Replacing Residues in a Nanobody Against a DUF4177 Protein

A leucine flanked by valine and isoleucine marked the binding site on the target, a DUF4177 domain-containing protein from Chloroflexota. This hydrophobic loop lay beside a surface bearing arginine and lysine side chains.

Target sequence: MAATRWLYATVDFIREKAQVTVLMPNGDHRVTAVESEDEAFTVIAQMGSEGWELTGAEQQVRTRVLIEATYTDFRRLWFKKPIDG

Starting nanobody sequence: QVQLVESGGGLVQAGGSLRLSCAVSGRITSDDVLGWFRQAPGKEREFVAGIDAYDGKTYVADSAKGRFTISRDNAKNSVYLQMDSLKPEDTALYYCAAEVTVWDNDRLDWVDRFYWGQGTQVTVSS

In silico complex, binder last:
Amino acid sequence: MAATRWLYATVDFIREKAQVTVLMPNGDHRVTAVESEDEAFTVIAQMGSEGWELTGAEQQVRTRVLIEATYTDFRRLWFKKPIDG
Amino acid sequence: QVQLVESGGGLVQAGGSLRLSCAVSGRITSDDVLGWFRQAPGKEREFVAGIDAYDGKTYVADSAKGRFTISRDNAKNSVYLQMDSLKPEDTALYYCAAEVTVWDNDRLDWVDRFYWGQGTQVTVSS
Repeated sequence: MAATRWLYATVDFIREKAQVTVLMPNGDHRVTAVESEDEAFTVIAQMGSEGWELTGAEQQVRTRVLIEATYTDFRRLWFKKPIDG
Repeated sequence: QVQLVESGGGLVQAGGSLRLSCAVSGRITSDDVLGWFRQAPGKEREFVAGIDAYDGKTYVADSAKGRFTISRDNAKNSVYLQMDSLKPEDTALYYCAAEVTVWDNDRLDWVDRFYWGQGTQVTVSS
């Protein structure tokens, strides 16, 4: 089955900021930073337009130390895209 | 990257009012928290008030509740502490602080950085 080869990426959100990390087959991490203060979900649409499939989501609990408050934010979305070779 | 500069401190009689200002240079986003702390000579630094940049929710220490109000002016990139009904025990060096969330490429995760101003002196005479 040739379809078992995948490139993986994450999109990490904190509220309106986002970072895209592509996991390279050689074990390195390649980070493509996208700061989307106004359009956080534009990053998801861009991933889809580039052929990435959303495969998972992880929520996070964050603590703001100065005010001792805890929030739940989206933390990490997992994507995959087929590769050959 | 973030710099904080306090102003508005001074000498005031008990029962009086002061308004502290904190000019913020650098990028503050909805993910960040801003606040005021104070430290009297020989005492530990203590929290006074904070504001969450996302929803504008404010937090005030019990010792200042009902007397101090924190507010933010996004257009001027500034944070204020309105201090009313001042008491001699409010005498301290007042610091503006920021908790800024940034991406860490080594951790592949968000981390928090803390920035502090140099302080502005408030002296309340009896």

Every structure and effect on binding described here was computed by modelling, and none was measured. Residues were numbered sequentially along each chain, without an antibody numbering scheme. Each candidate carried replacements in the best binder so far, called the reference.

The first candidate had leucine in place of Ile51 in CDR2 and, if tested, was expected to come out ahead of the starting design. Either residue only grazed target Ile67, so the benefit was probably indirect. Elsewhere, binder Tyr54 and Trp116 gained packing against target Glu16 and Leu66, respectively, and binder Asp109 formed a salt bridge with target Arg62. This candidate became the reference.

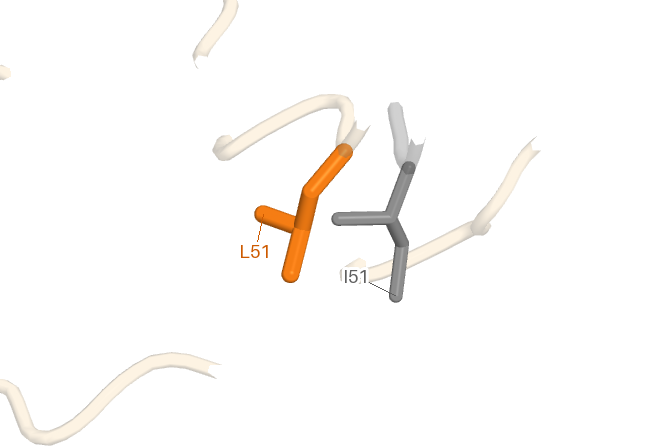
Leucine (orange) in place of Ile51 (gray), with no target residue (blue in other close-ups) near enough to draw. Dashes in these pictures mark polar contacts in a single prediction; the text follows the consensus of the predictions, so the two can differ.

Glutamate in place of Asp31 in CDR1, compared with the reference, was predicted to preserve affinity. The longer acid still packed against target Ile14 and Lys17, and traded a hydrogen bond to the target's Glu16 backbone for a salt bridge with Lys17. The exchange appeared even, and Asp31 stayed.

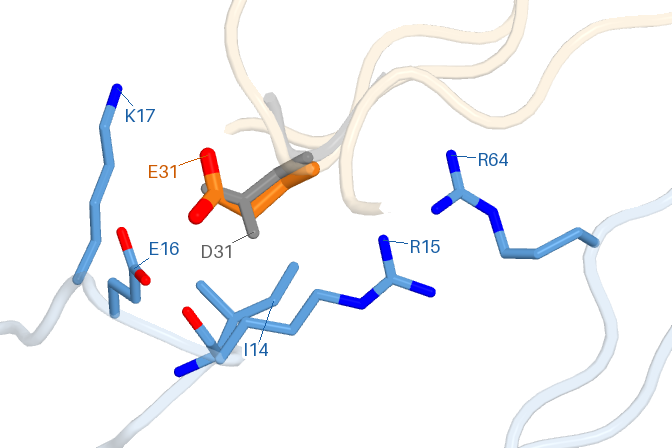
Glutamate in place of Asp31, with target Ile14, Glu16 and Lys17.

With methionine in place of Glu99 in CDR3, the modelled association seemed to hold. Methionine gave up hydrogen bonds to the backbone of target Val65 and Leu66 but still lay against Arg64 and Leu66. New contacts elsewhere, including binder Phe47 against target Ile67, may have compensated. The reference was unchanged.

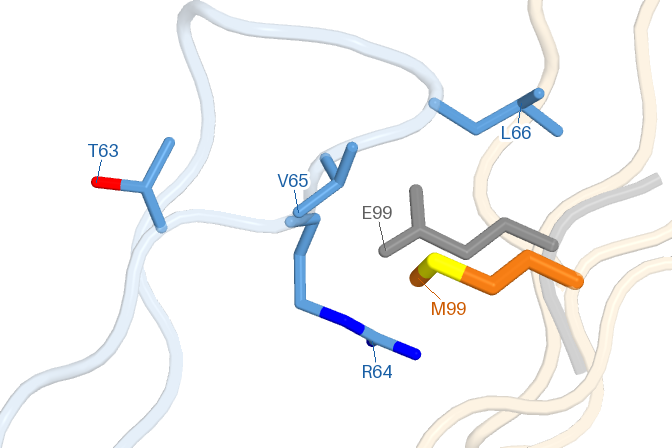
Methionine in place of Glu99, with target Arg64, Val65 and Leu66.

Leucine in place of Tyr59 in CDR2 was expected to fall behind the reference if tested. Leucine still met target Ile67, but binder Trp116 lost its contact with target Leu66. The larger aromatic ring may have seated the loop better, and tyrosine was retained.

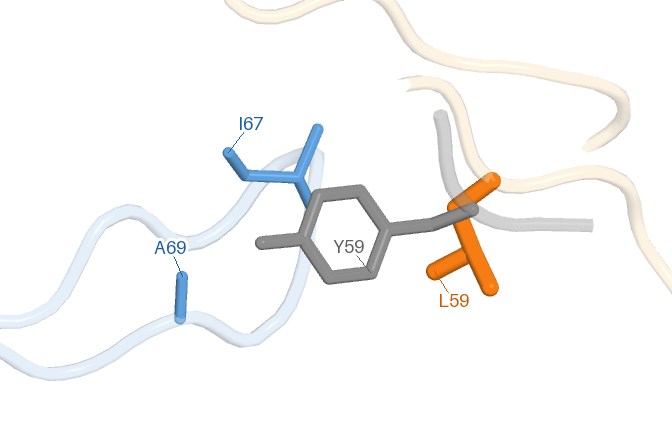
Leucine in place of Tyr59, with target Ile67 and Ala69.

Relative to the reference, tryptophan in place of Phe114 in CDR3 was predicted to reduce affinity. Either side chain covered target Val65 and Leu66, but binder Asp112 lost its salt bridge with target Arg64, and binder Trp116 again left Leu66. The bulkier indole perhaps displaced its neighbours, and it was not adopted.

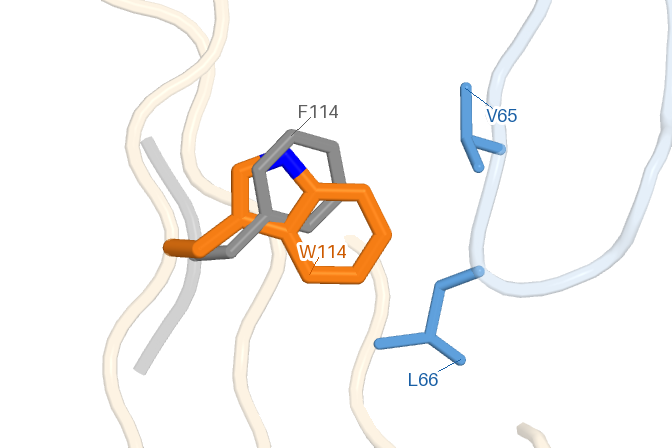
Tryptophan in place of Phe114, with target Val65 and Leu66.

With lysine in place of Tyr59, the computed association seemed to deteriorate. Lysine kept the packing against target Ile67 and added a salt bridge with target Glu68, yet binder Trp116 again parted from target Leu66. Neither an aliphatic nor a charged substitute had matched tyrosine, suggesting that its ring mattered, and Tyr59 remained.

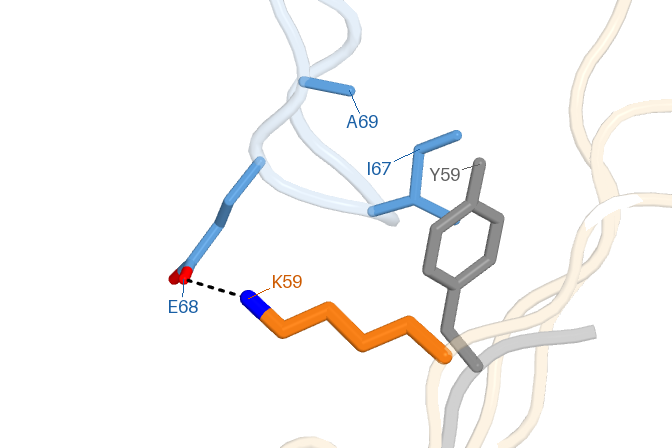
Lysine in place of Tyr59, with target Ile67, Glu68 and Ala69.

A CDR3 candidate with alanine in place of Thr101, valine in place of Trp103 and serine in place of Leu108 was expected to come out far behind the reference. Thr101 had rested against target Ile14, Trp103 against target Asp12 and Gln19, and Leu108 against target Thr21 and His29. The candidate could not be placed reliably on the target and was discarded. Shrinking all three side chains probably removed too much contact with the strands, although no single replacement could be blamed.

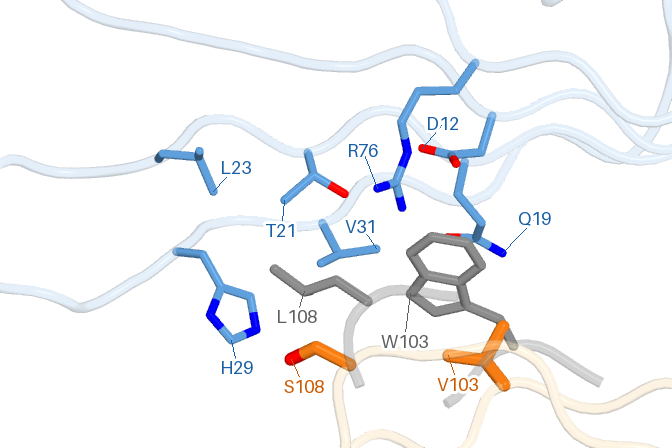
Serine in place of Leu108 and valine in place of Trp103, overlaid on the earlier design's pose beside target Asp12, Gln19, Thr21 and His29.

Tryptophan in place of Thr29 in CDR1 was predicted to leave affinity about where the reference had it. Threonine had touched and hydrogen-bonded to target Lys17, whereas tryptophan found no lasting partner. Those contacts therefore appeared dispensable, but with nothing gained, Thr29 stayed.

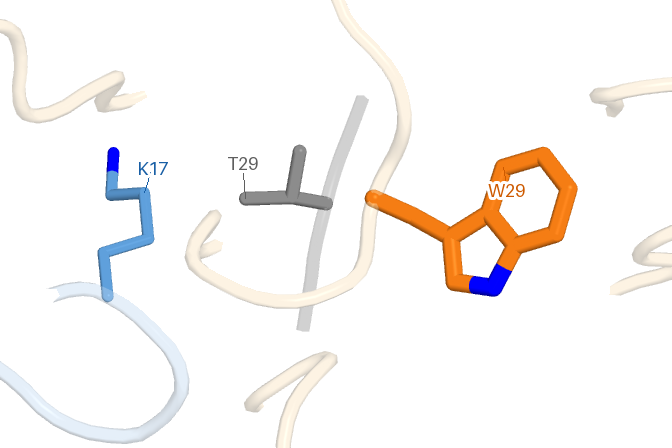
Tryptophan in place of Thr29, with target Lys17.

With glutamine in place of Val33 in CDR1, and leucine in place of both Thr101 and Phe114 in CDR3, the modelled association seemed to improve. Gln33 kept valine's packing against target Arg64 and Ile67, though not Leu66, and added hydrogen bonds to the target's Thr70 and Ile67 backbone. Leu101 gave up hydrogen bonds to target Lys17 and Arg64 but lay against Arg15 as well as Ile14, while Leu114 still covered target Val65 and Leu66. Binder Glu99 also gained a salt bridge with target Arg64. The new polar contacts around the loop plausibly helped, but the contributions could not be separated. All three replacements entered the reference.

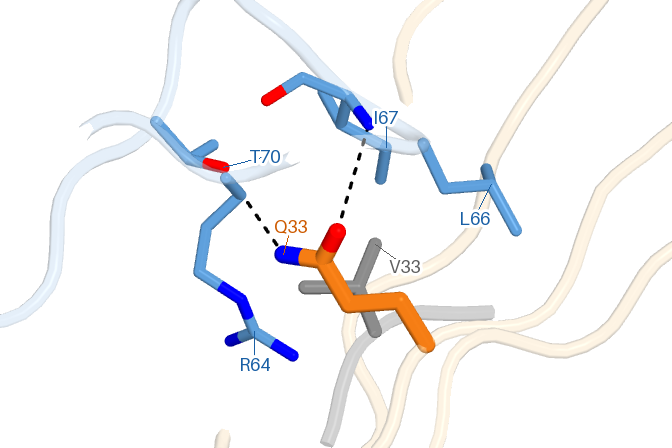
Glutamine in place of Val33, with target Arg64, Leu66, Ile67 and Thr70.

If tested, a CDR3 candidate with aspartate in place of Ala98, arginine in place of Glu99 and serine in place of Asp112 was expected to trail the reference by a wide margin. Position 98 only brushed target Leu66 before and after. Arg99 reached target Tyr71 and Asp73 but lost glutamate's hydrogen bonds to the loop backbone, and Ser112 made no stable contact. The salt bridges from positions 99 and 112 to target Arg64 were gone, a plausible cost of the combination, which was set aside.

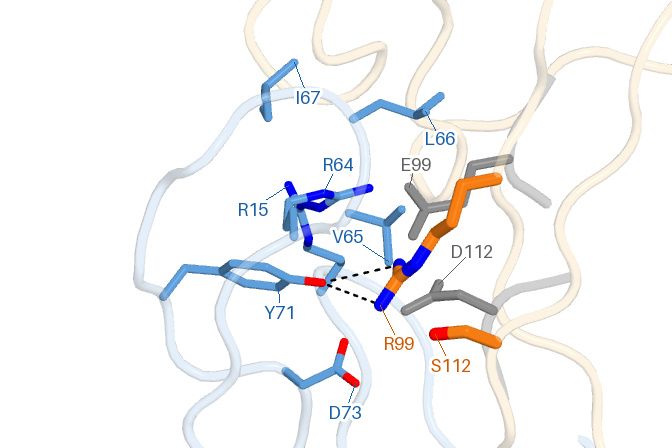
Arginine in place of Glu99 and serine in place of Asp112, with target Arg64, Val65, Leu66, Tyr71 and Asp73.

Aspartate in place of Asn105 in CDR3, compared with the reference, was predicted to enhance affinity. Amide and acid alike touched and hydrogen-bonded to target His29, while binder Gln33 gained packing against target Leu66. A carboxylate may have been the better partner for histidine, though the contacts alone did not establish this. Asp105 was carried forward.

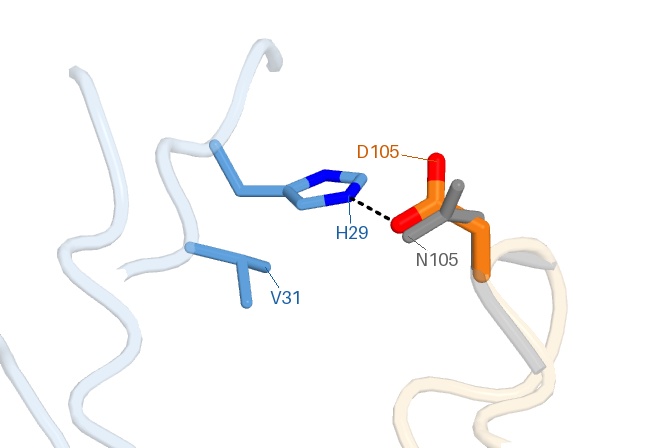
Aspartate in place of Asn105, with target His29 and Val31.

With asparagine in place of Asp31, the computed association seemed to hold. The salt bridge with target Lys17 gave way to packing, while backbone-mediated hydrogen bonds with target Arg15, Glu16 and Arg64 persisted. Together with the glutamate result, this suggested that neither charge nor exact length was critical here. The reference kept Asp31.

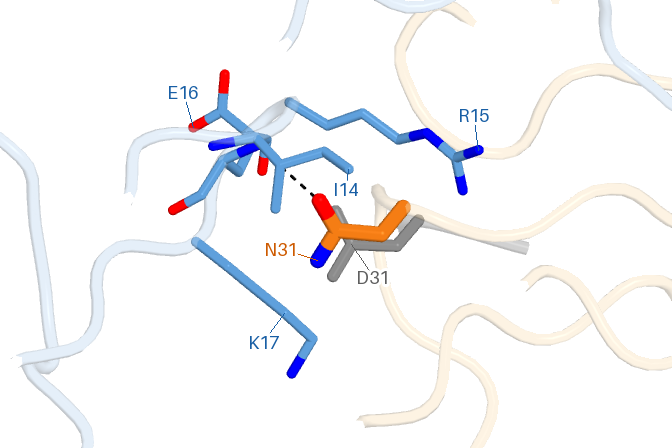
Asparagine in place of Asp31, with target Arg15, Glu16 and Lys17.

Tyrosine in place of Arg113 in CDR3 was expected to finish far behind the reference in a test. Neither residue contacted the target consistently, so direct contacts did not explain the result. Binder Asp31 lost hydrogen bonds with target Arg15 and Glu16, as did binder Gln33 with target Ile67, hinting at a wider shift in the binder's fit. Arg113 was retained.

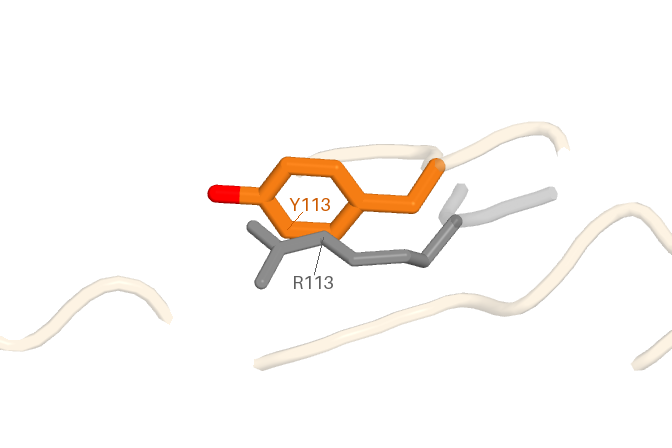
Tyrosine in place of Arg113, with no target residue near enough to draw.

Against the reference, aspartate in place of Leu101 was predicted to reduce affinity. Leucine had lain against target Ile14, Arg15 and Lys17. Aspartate kept only the Ile14 packing, although it gained a salt bridge with target Arg64 and a backbone hydrogen bond to Lys17. These gains may not have repaid the lost packing and the cost of partly burying a charge, and Leu101 stayed.

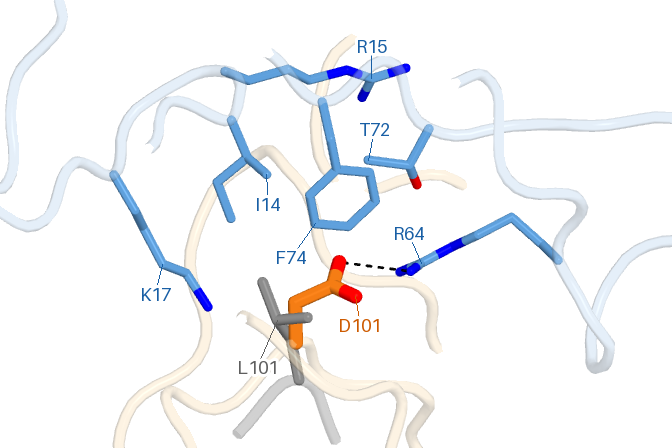
Aspartate in place of Leu101, with target Ile14, Arg15, Lys17 and Arg64.

With valine in place of Leu51, serine in place of Asp52 and leucine in place of Glu99, the modelled association seemed to deteriorate sharply. The CDR2 positions remained at the fringe of target Ile67. Leu99 preserved packing along the loop but lost the salt bridges with target Arg15 and Arg64 and the hydrogen bonds to the backbone of target Val65 and Leu66. Those losses were a possible cause, since methionine had been tolerated before Glu99 formed these salt bridges, but the CDR2 replacements could also have contributed. None was kept.

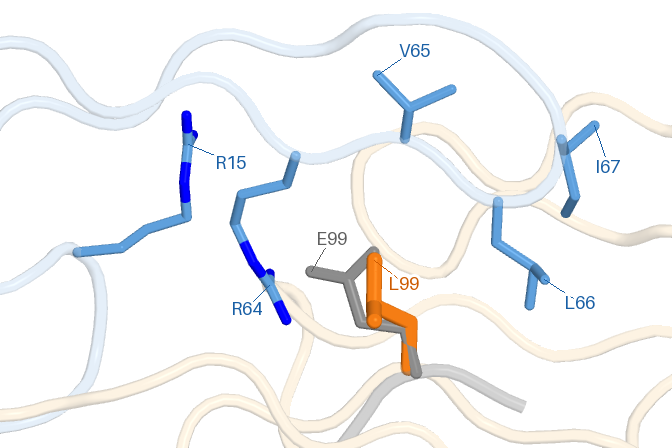
Leucine in place of Glu99, with target Arg15, Arg64, Val65 and Leu66.

Serine in place of Thr29, if tested, was expected to come out level with the reference. Both residues merely skimmed target Lys17, so threonine's methyl group apparently offered little. The reference was unchanged.

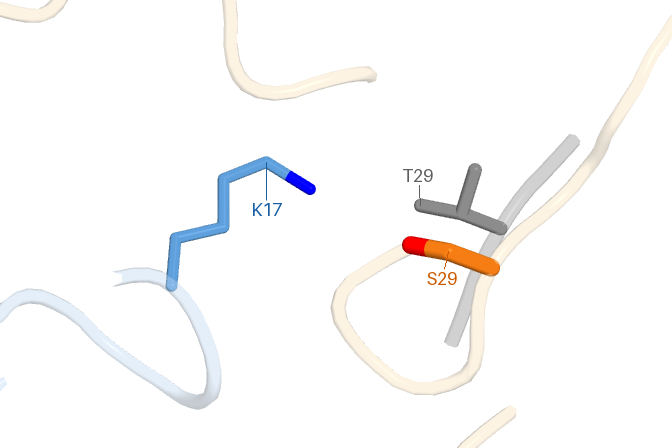
Serine in place of Thr29, with target Lys17.

Histidine in place of Trp103, compared with the reference, was predicted to reduce affinity greatly. Tryptophan had spanned target Gln19 and Val31, whereas histidine touched and hydrogen-bonded to Gln19 alone. Binder Asp105 also lost its hydrogen bond to target His29. The smaller, more polar ring probably covered the strands too poorly, and Trp103 remained.

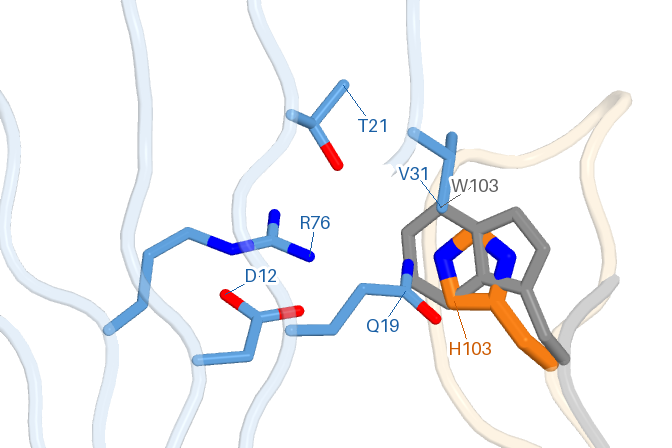
Histidine in place of Trp103, with target Asp12, Gln19 and Val31.

The best design overall carried glutamine in place of Val33, aspartate in place of Asn105, and leucine in place of Ile51, Thr101 and Phe114. It was predicted to bind far better than the starting nanobody, and its interface was modelled with confidence.

Final nanobody sequence: QVQLVESGGGLVQAGGSLRLSCAVSGRITSDDQLGWFRQAPGKEREFVAGLDAYDGKTYVADSAKGRFTISRDNAKNSVYLQMDSLKPEDTALYYCAAEVLVWDDDRLDWVDRLYWGQGTQVTVSS

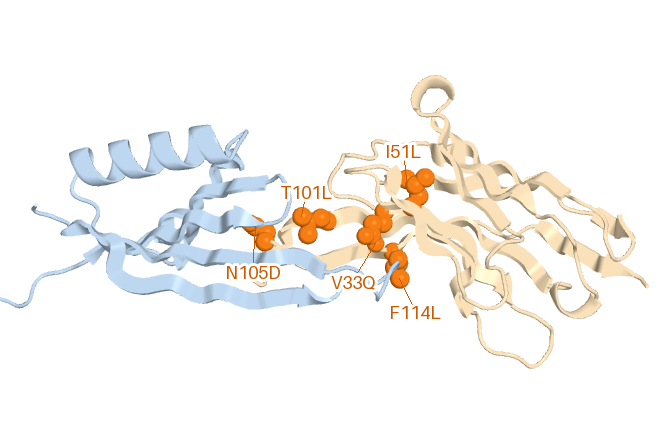
The final complex, with the target in pale blue, the binder in pale orange and side chains that differ from the start as orange spheres.

Taken together, the predictions favored a binder that enclosed the target's Val65, Leu66 and Ile67 with hydrophobic side chains while hydrogen-bonding to the loop's backbone. Binder Phe37, Tyr59 and Leu114 supplied packing, and Gln33 and Glu99 supplied the hydrogen bonds. Acids at binder positions 99, 109 and 112 met the target's Arg15, Arg62 and Arg64. Across the strands, the favored binder offered leucine at 101, broad tryptophan rings at 103 and 110, and aspartate at 105 beside target His29. Binder Leu51 seemed to help indirectly. Gln33, Leu101 and Leu114 were introduced only as a group, and Phe37, Asp109 and Trp110 were never varied.

Binder position 29 tolerated both a small and a large residue, and position 31 accepted close polar relatives. The predictions argued against leucine or lysine at 59, aspartate at 101, a smaller ring at 103, a larger ring at 114, and the combinations that shrank CDR3 side chains or removed the acid at 99. They also favored keeping binder Arg113, even though it had no regular partner on the target.